# Reading a minibinder's interface with a bacterial glycyltransferase

The target is a bacterial (2E)-enoyl-[ACP] glycyltransferase: MTSILELPEREALSLTDIDASFVKTVLTPYRESCRYLKKAYFQQQEDLGIQGMLMNGEFSIPESCYIDDTGHFNAVEYNICYNQIAYVHLGYCIKNGLIPELGDYDPDLFFEKQLSNFLIANLNSGFQSLINAKRFYGTFGIHTVKKTSRCVFLKTFCHFHDDEVGKSKGEVMLAILRPGP

The starting design is a 64-residue minibinder: QSYSDNYRRIRLVIRYKEGGEPEVRTRFIYYLASAESKRERLIALVKAHYLEKFPGATIEVTVD

Structure prediction before any mutation:
Amino acid sequence: MTSILELPEREALSLTDIDASFVKTVLTPYRESCRYLKKAYFQQQEDLGIQGMLMNGEFSIPESCYIDDTGHFNAVEYNICYNQIAYVHLGYCIKNGLIPELGDYDPDLFFEKQLSNFLIANLNSGFQSLINAKRFYGTFGIHTVKKTSRCVFLKTFCHFHDDEVGKSKGEVMLAILRPGP
Amino acid sequence: QSYSDNYRRIRLVIRYKEGGEPEVRTRFIYYLASAESKRERLIALVKAHYLEKFPGATIEVTVD
């Protein structure tokens, strides 16, 4: 369900709960035990373009999928959770035509090329305090988009936090290849 | 300076009853720091939105 909130000076804020089926479809490439993003909702302020488009997520890591349970949210989990919310953000935006620089993609191409063409070029993450991995939240946003002849570069950020004092912040450069033949 | 520092976060904890049972929903709303003067209006609009959606709810707001 999408709700429109009016702000002064033509600023409209829309709030959309992302269908659980869409989140599940986007996360199909992940083993079920490693699908940490549980729910998502999208925030859009149209007058701000790309910077007004934020995906919010609720996450749970009851047990690490790659090592015995450490109880900690670390750089590996940051990367996994980042990728999941980023895929949901970008899949949603491609489905709805919200990022013109990615107009070469449609939903079918996104799902076909999701793993091969959506690449992390640079990731910088910090861990200000331990996050309760059993239940935490994240927000993904795009600061800038730069289209080149070979790919589209996105300067993105993703912040994670829990219900207490747990916090992690990161900035990630994505390189999205053209879908091609 | 990190480009993500341009955002501010509003946390809403929405407590309501569904079928007589207590429920809690957490939502986050972001705005650009350049729009700080509009923060209180944004808070009021978002609270009104969720009160319409969940009549009788209690909404706790925290600004990060």

The site lies mostly on the target's strands. The binder's second strand makes backbone hydrogen bonds to target Tyr41 and Gln43, its first helix and first strand cover the region around target Phe157, His159 and His161, and its second helix rests on target Leu13 and Leu15.

All structures and binding changes here come from computation, and none is measured in the lab. Each mutant is compared with the template, the best design up to that point.

## The second helix and second strand

Is the mutant with phenylalanine in place of binder Leu45 a stronger binder? No, it is predicted to bind about as well. This second-helix position trades packing against target Leu7 for target Leu13, while binder Ser4 loses its hydrogen bonds to target Glu171. The template keeps leucine.

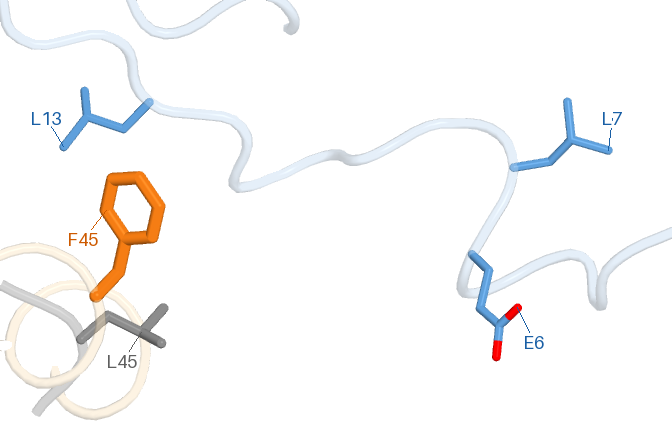
Phenylalanine (orange) in place of binder Leu45 (gray), with target Glu6, Leu7 and Leu13 in blue. In every panel, a dashed line is a polar contact in that particular model; a bond that most other predictions lack is treated as absent in the text.

What does tyrosine in place of binder Phe28, on the second strand, do to binding? Predicted binding is essentially unaltered. The residue still lies against target Tyr137 and His161 and keeps its backbone bond to target Tyr41. An added hydrogen bond to target Asp163 brings no evident benefit, and phenylalanine stays.

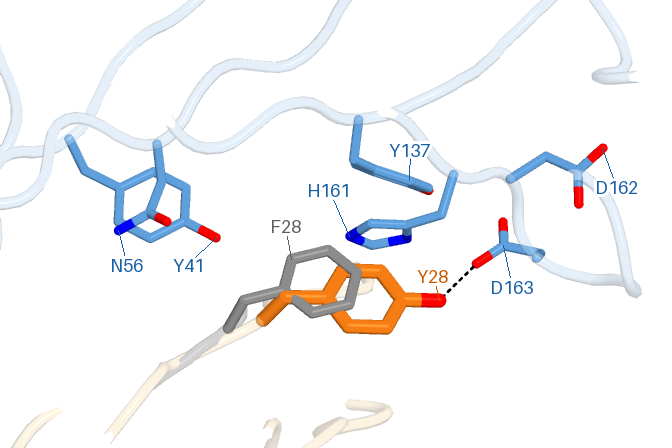
Tyrosine in place of binder Phe28, with target Tyr41, Tyr137, His161 and Asp163.

Does a mutant with serine in place of binder Phe28 and arginine in place of binder His49 at least match the template? No, it is predicted to fall short. In the template, Phe28 meets target Tyr137 and His161, and His49, on the second helix, meets target Leu5 and Leu15. The mutant cannot be placed reliably on the target, so its contacts are unknown, and neither substitution can be blamed alone.

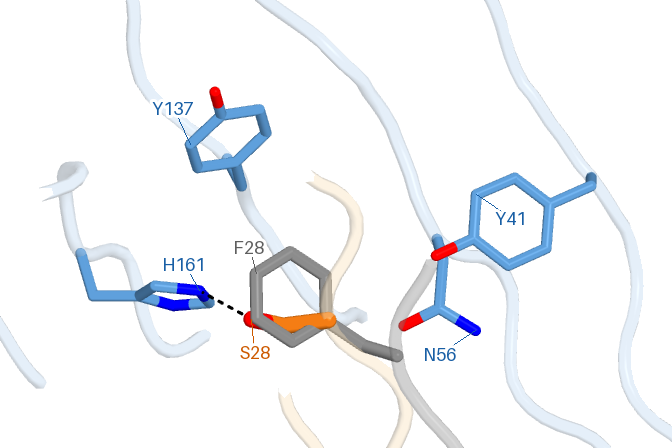
Serine in place of binder Phe28, with target Tyr41, Asn56, Tyr137 and His161.

Would tryptophan in place of binder Phe28 be a gain or a loss? Neither, by the prediction. The backbone bond to target Tyr41 and the packing against target Tyr137 and His161 persist, suggesting room for a larger ring but no reward for it. The template is unchanged.

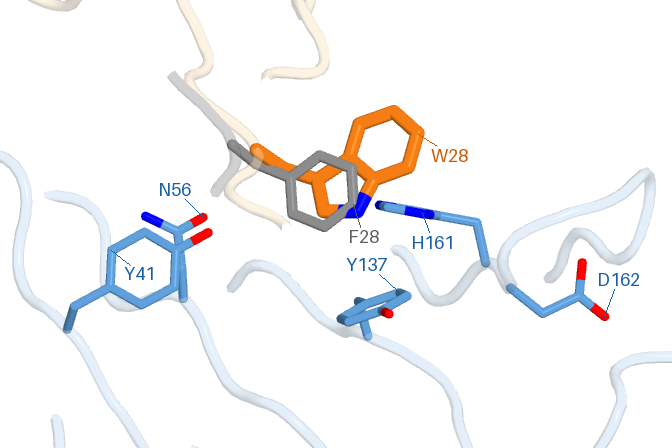
Tryptophan in place of binder Phe28, with target Tyr41, Tyr137 and His161.

Are leucine in place of binder Arg25 and valine in place of binder Ala35 tolerated together? Yes, and predicted affinity even improves. On the second strand, Arg25 only grazes target Asp17, and leucine finds no lasting partner. In a loop, Val35 just reaches target Leu48, where alanine has no steady contact. These faint contacts neither explain the gain nor show which substitution supplies it. Both enter the template.

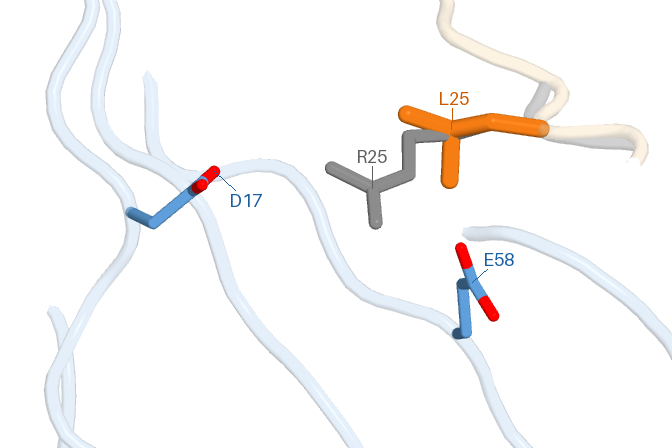
Leucine in place of binder Arg25, with target Asp17 and Glu58.

True or false: would leucine in place of binder Arg27 favor binding? False; it is predicted to disfavor binding strongly. This second-strand arginine forms a salt bridge with target Asp17 and leans on target Tyr41. Leucine cannot pair with the acid, which may contribute, but the mutant's placement is too uncertain to tell.

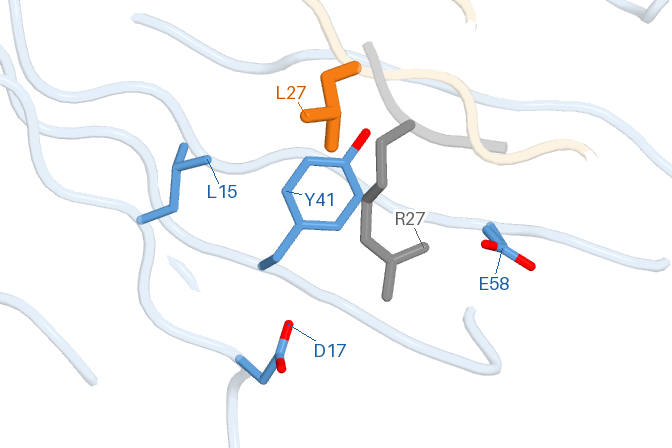
Leucine in place of binder Arg27, with target Leu15, Asp17, Tyr41 and Glu58.

On the current template, does phenylalanine in place of binder Leu45 make a stronger binder? No, modelled binding is again about the same. Leucine brushes target Ala12 and Leu13, whereas the ring settles against target Arg10. Its different partners in the two templates suggest that it has no well-defined pocket. Leucine stays.

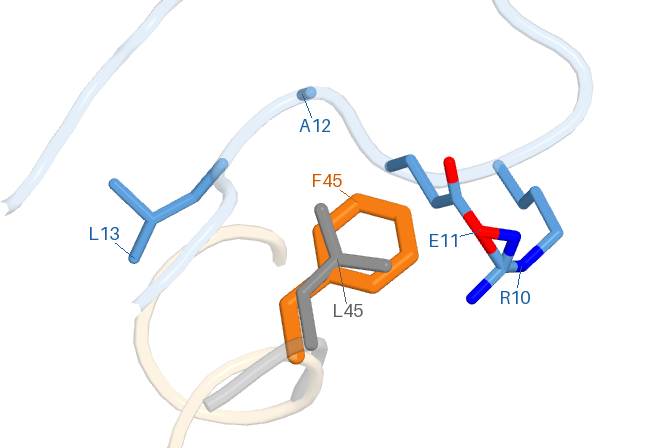
Phenylalanine in place of binder Leu45, with target Arg10, Ala12 and Leu13.

## Both strands and the neighboring helix

How does binding respond to methionine in place of binder Arg9 together with aspartate in place of binder Arg27? Predicted binding is reduced. On the first strand, Met9 keeps arginine's packing against target His161 but loses the hydrogen bond. Asp27 still touches target Tyr41 and now hydrogen-bonds to it, but gives up the salt bridge to target Asp17. Bridges from binder Asp5 to target Lys169 and binder Arg11 to target Asp163 also disappear. An acid near target Asp17 is plausibly unfavorable, though the pair does not isolate that effect.

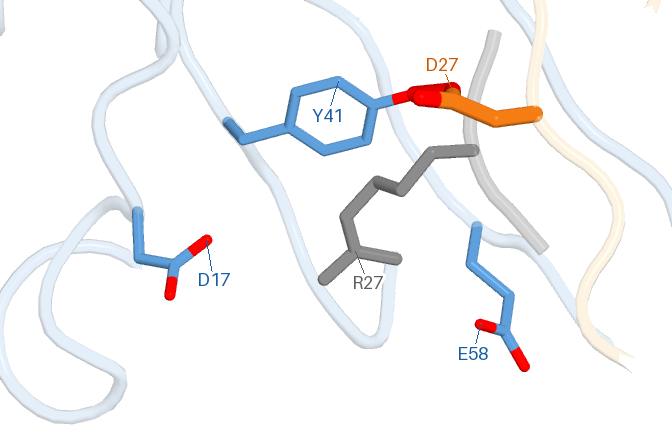
Aspartate in place of binder Arg27, with target Asp17, Tyr41 and Glu58.

Would alanine in place of binder Val46, in the second helix, be a gain or a loss? A predicted gain. Either side chain only skims target Leu13 and Leu15. Elsewhere, binder Phe28 gains a backbone hydrogen bond to target Asn56, binder Tyr30 packs against that same residue, and binder Leu42 reaches target Gln45. The smaller side chain may let the helix and strand settle differently. Ala46 joins the template.

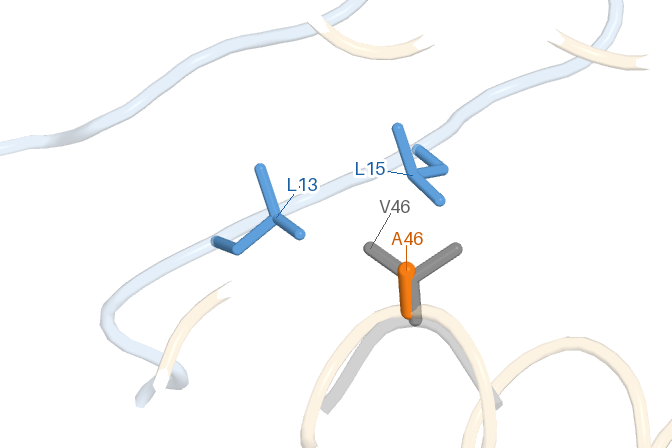
Alanine in place of binder Val46, with target Leu13 and Leu15.

Is serine in place of binder Phe28 tolerated on its own? No, predicted affinity drops. The backbone bond to target Tyr41 survives, but the one to target Asn56 goes, along with packing against target Tyr137 and His161. Binder Tyr30 also loses its packing against target Asn56 and its hydrogen bond to target His161, so the cost may extend beyond the missing ring.

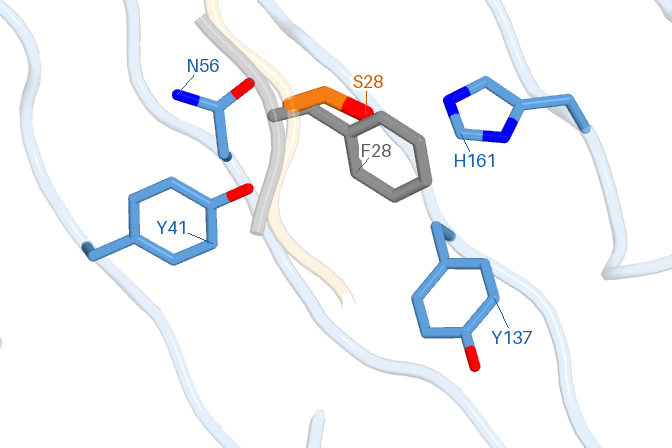
Serine in place of binder Phe28, with target Tyr41, Asn56, Tyr137 and His161.

Is it true that lysine in place of binder Arg9 favors binding? No, computed binding is largely unaffected. Lysine keeps the packing against target His161 without arginine's hydrogen bond, suggesting that this bond matters little. The template stays as it is.

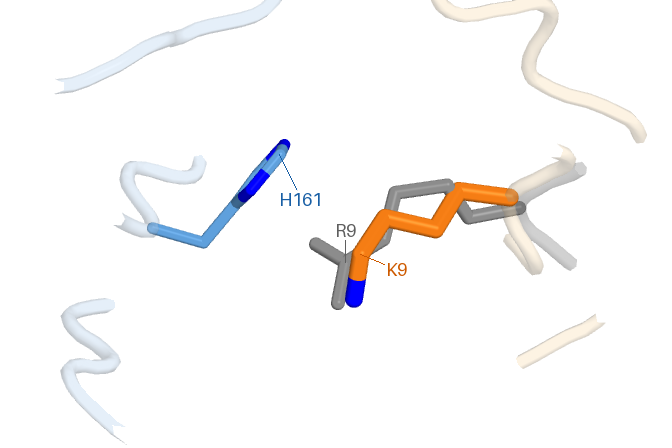
Lysine in place of binder Arg9, with target His161.

Is the mutant with aspartate in place of binder Phe28 a stronger binder? No, it is predicted to bind about as well, and it is not carried forward. Like serine, aspartate keeps only the backbone bond to target Tyr41, so a ring cannot be essential. Binder Arg11 also loses its salt bridge to target Asp163. One difference is that binder Tyr30 keeps its hydrogen bond to target His161, but the contacts do not clearly explain why aspartate fares better than serine.

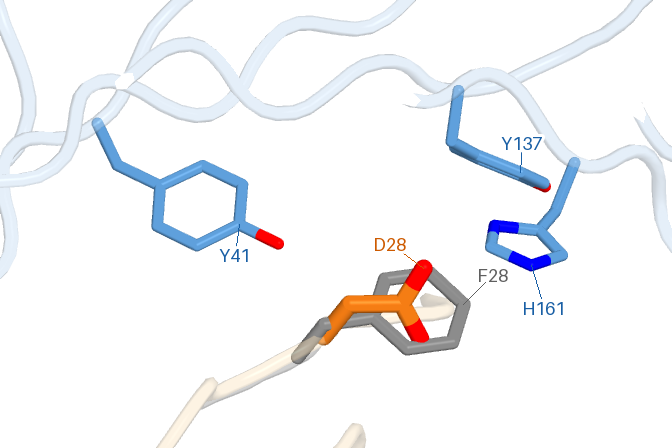
Aspartate in place of binder Phe28, with target Tyr41, Tyr137 and His161.

## The first strand and the target's histidines

What is the consequence of tyrosine in place of binder Arg9? Predicted binding is enhanced. Tyrosine keeps the packing against target His161 and drops the hydrogen bond. Binder Tyr30 shifts from target Leu54 to target Phe157 and hydrogen-bonds to target His159, while target Asp163 trades its salt bridge with binder Arg11 for a hydrogen bond with binder Thr26. A neutral ring may suit this spot near target Lys167 better than positively charged arginine or lysine. Tyr9 enters the template.

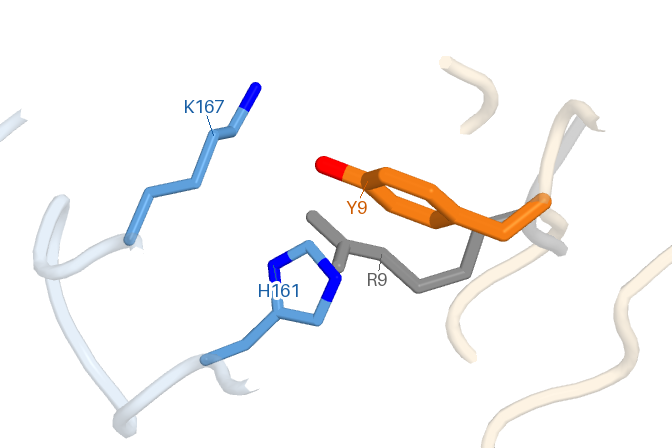
Tyrosine in place of binder Arg9, with target His161 and Lys167.

Does a mutant with threonine in place of binder Tyr7 and asparagine in place of binder Phe28 clear the bar set by the template? No, it falls short in the prediction. On the first strand, Tyr7 bonds to the backbone of target Gln51 and packs against target Leu54 and Phe157, whereas threonine contacts target Thr139 and His159. Asn28 keeps the backbone bond to target Tyr41 but loses the ring's packing, and binder Ser4 lets go of target His159. Either substitution, or both, could be responsible.

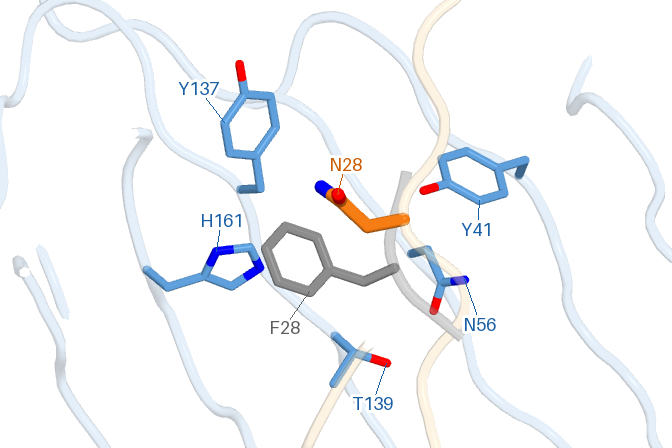
Asparagine in place of binder Phe28, with target Tyr41, Tyr137 and His161.

Would alanine in place of binder Arg11 be a gain or a loss? A large predicted loss. This first-strand arginine hydrogen-bonds to the backbone of target Asp162, while alanine makes no lasting contact. Binder Tyr30 also leaves target Phe157 and His159 for target Leu54. Arginine's long reach may help hold the strands in position over the site.

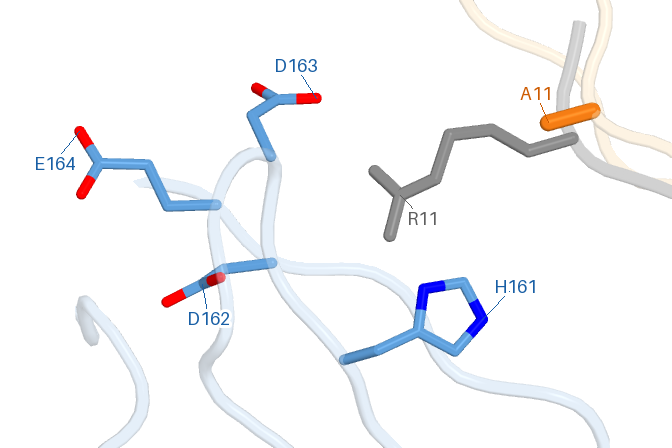
Alanine in place of binder Arg11, with target His161, Asp162, Asp163 and Glu164.

## The whole interface

The best design carries Tyr9, Leu25, Val35 and Ala46, and is predicted, with a confidently modelled interface, to bind far better than the start: QSYSDNYRYIRLVIRYKEGGEPEVLTRFIYYLASVESKRERLIALAKAHYLEKFPGATIEVTVD

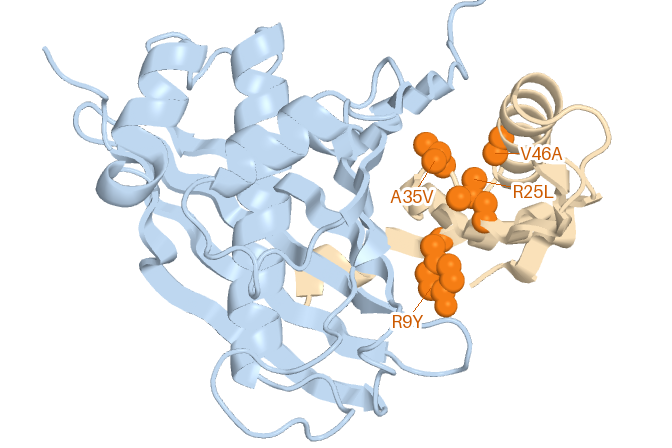
The final complex, with the target in pale blue, the binder in pale orange and the side chains that differ from the start as orange spheres.

The predictions favor a binder whose second strand bonds through its backbone to target Tyr41, Gln43 and Gln45, with binder Tyr7, Tyr9 and Tyr30 laying aromatic rings around target Phe157, His159 and His161. Binder Tyr3, Ser4 and Asp5 add packing and polar contacts, and binder Lys53 pairs with target Asp17, although these four, like Tyr30, are never varied.

Among the binder positions tested, the predictions favor tyrosine at 9, arginine at 11 and 27, a small alanine at 46, and Leu25 with Val35 as a pair. Arg27 is worth keeping even though the final model shows only its packing against target Tyr41. Position 28 accepts phenylalanine, tyrosine, tryptophan or aspartate, and extra bulk there or at 45 brings no predicted benefit. The substitutions to avoid are serine at 28, the pairs Met9 with Asp27 and Thr7 with Asn28, and above all alanine at 11 or leucine at 27.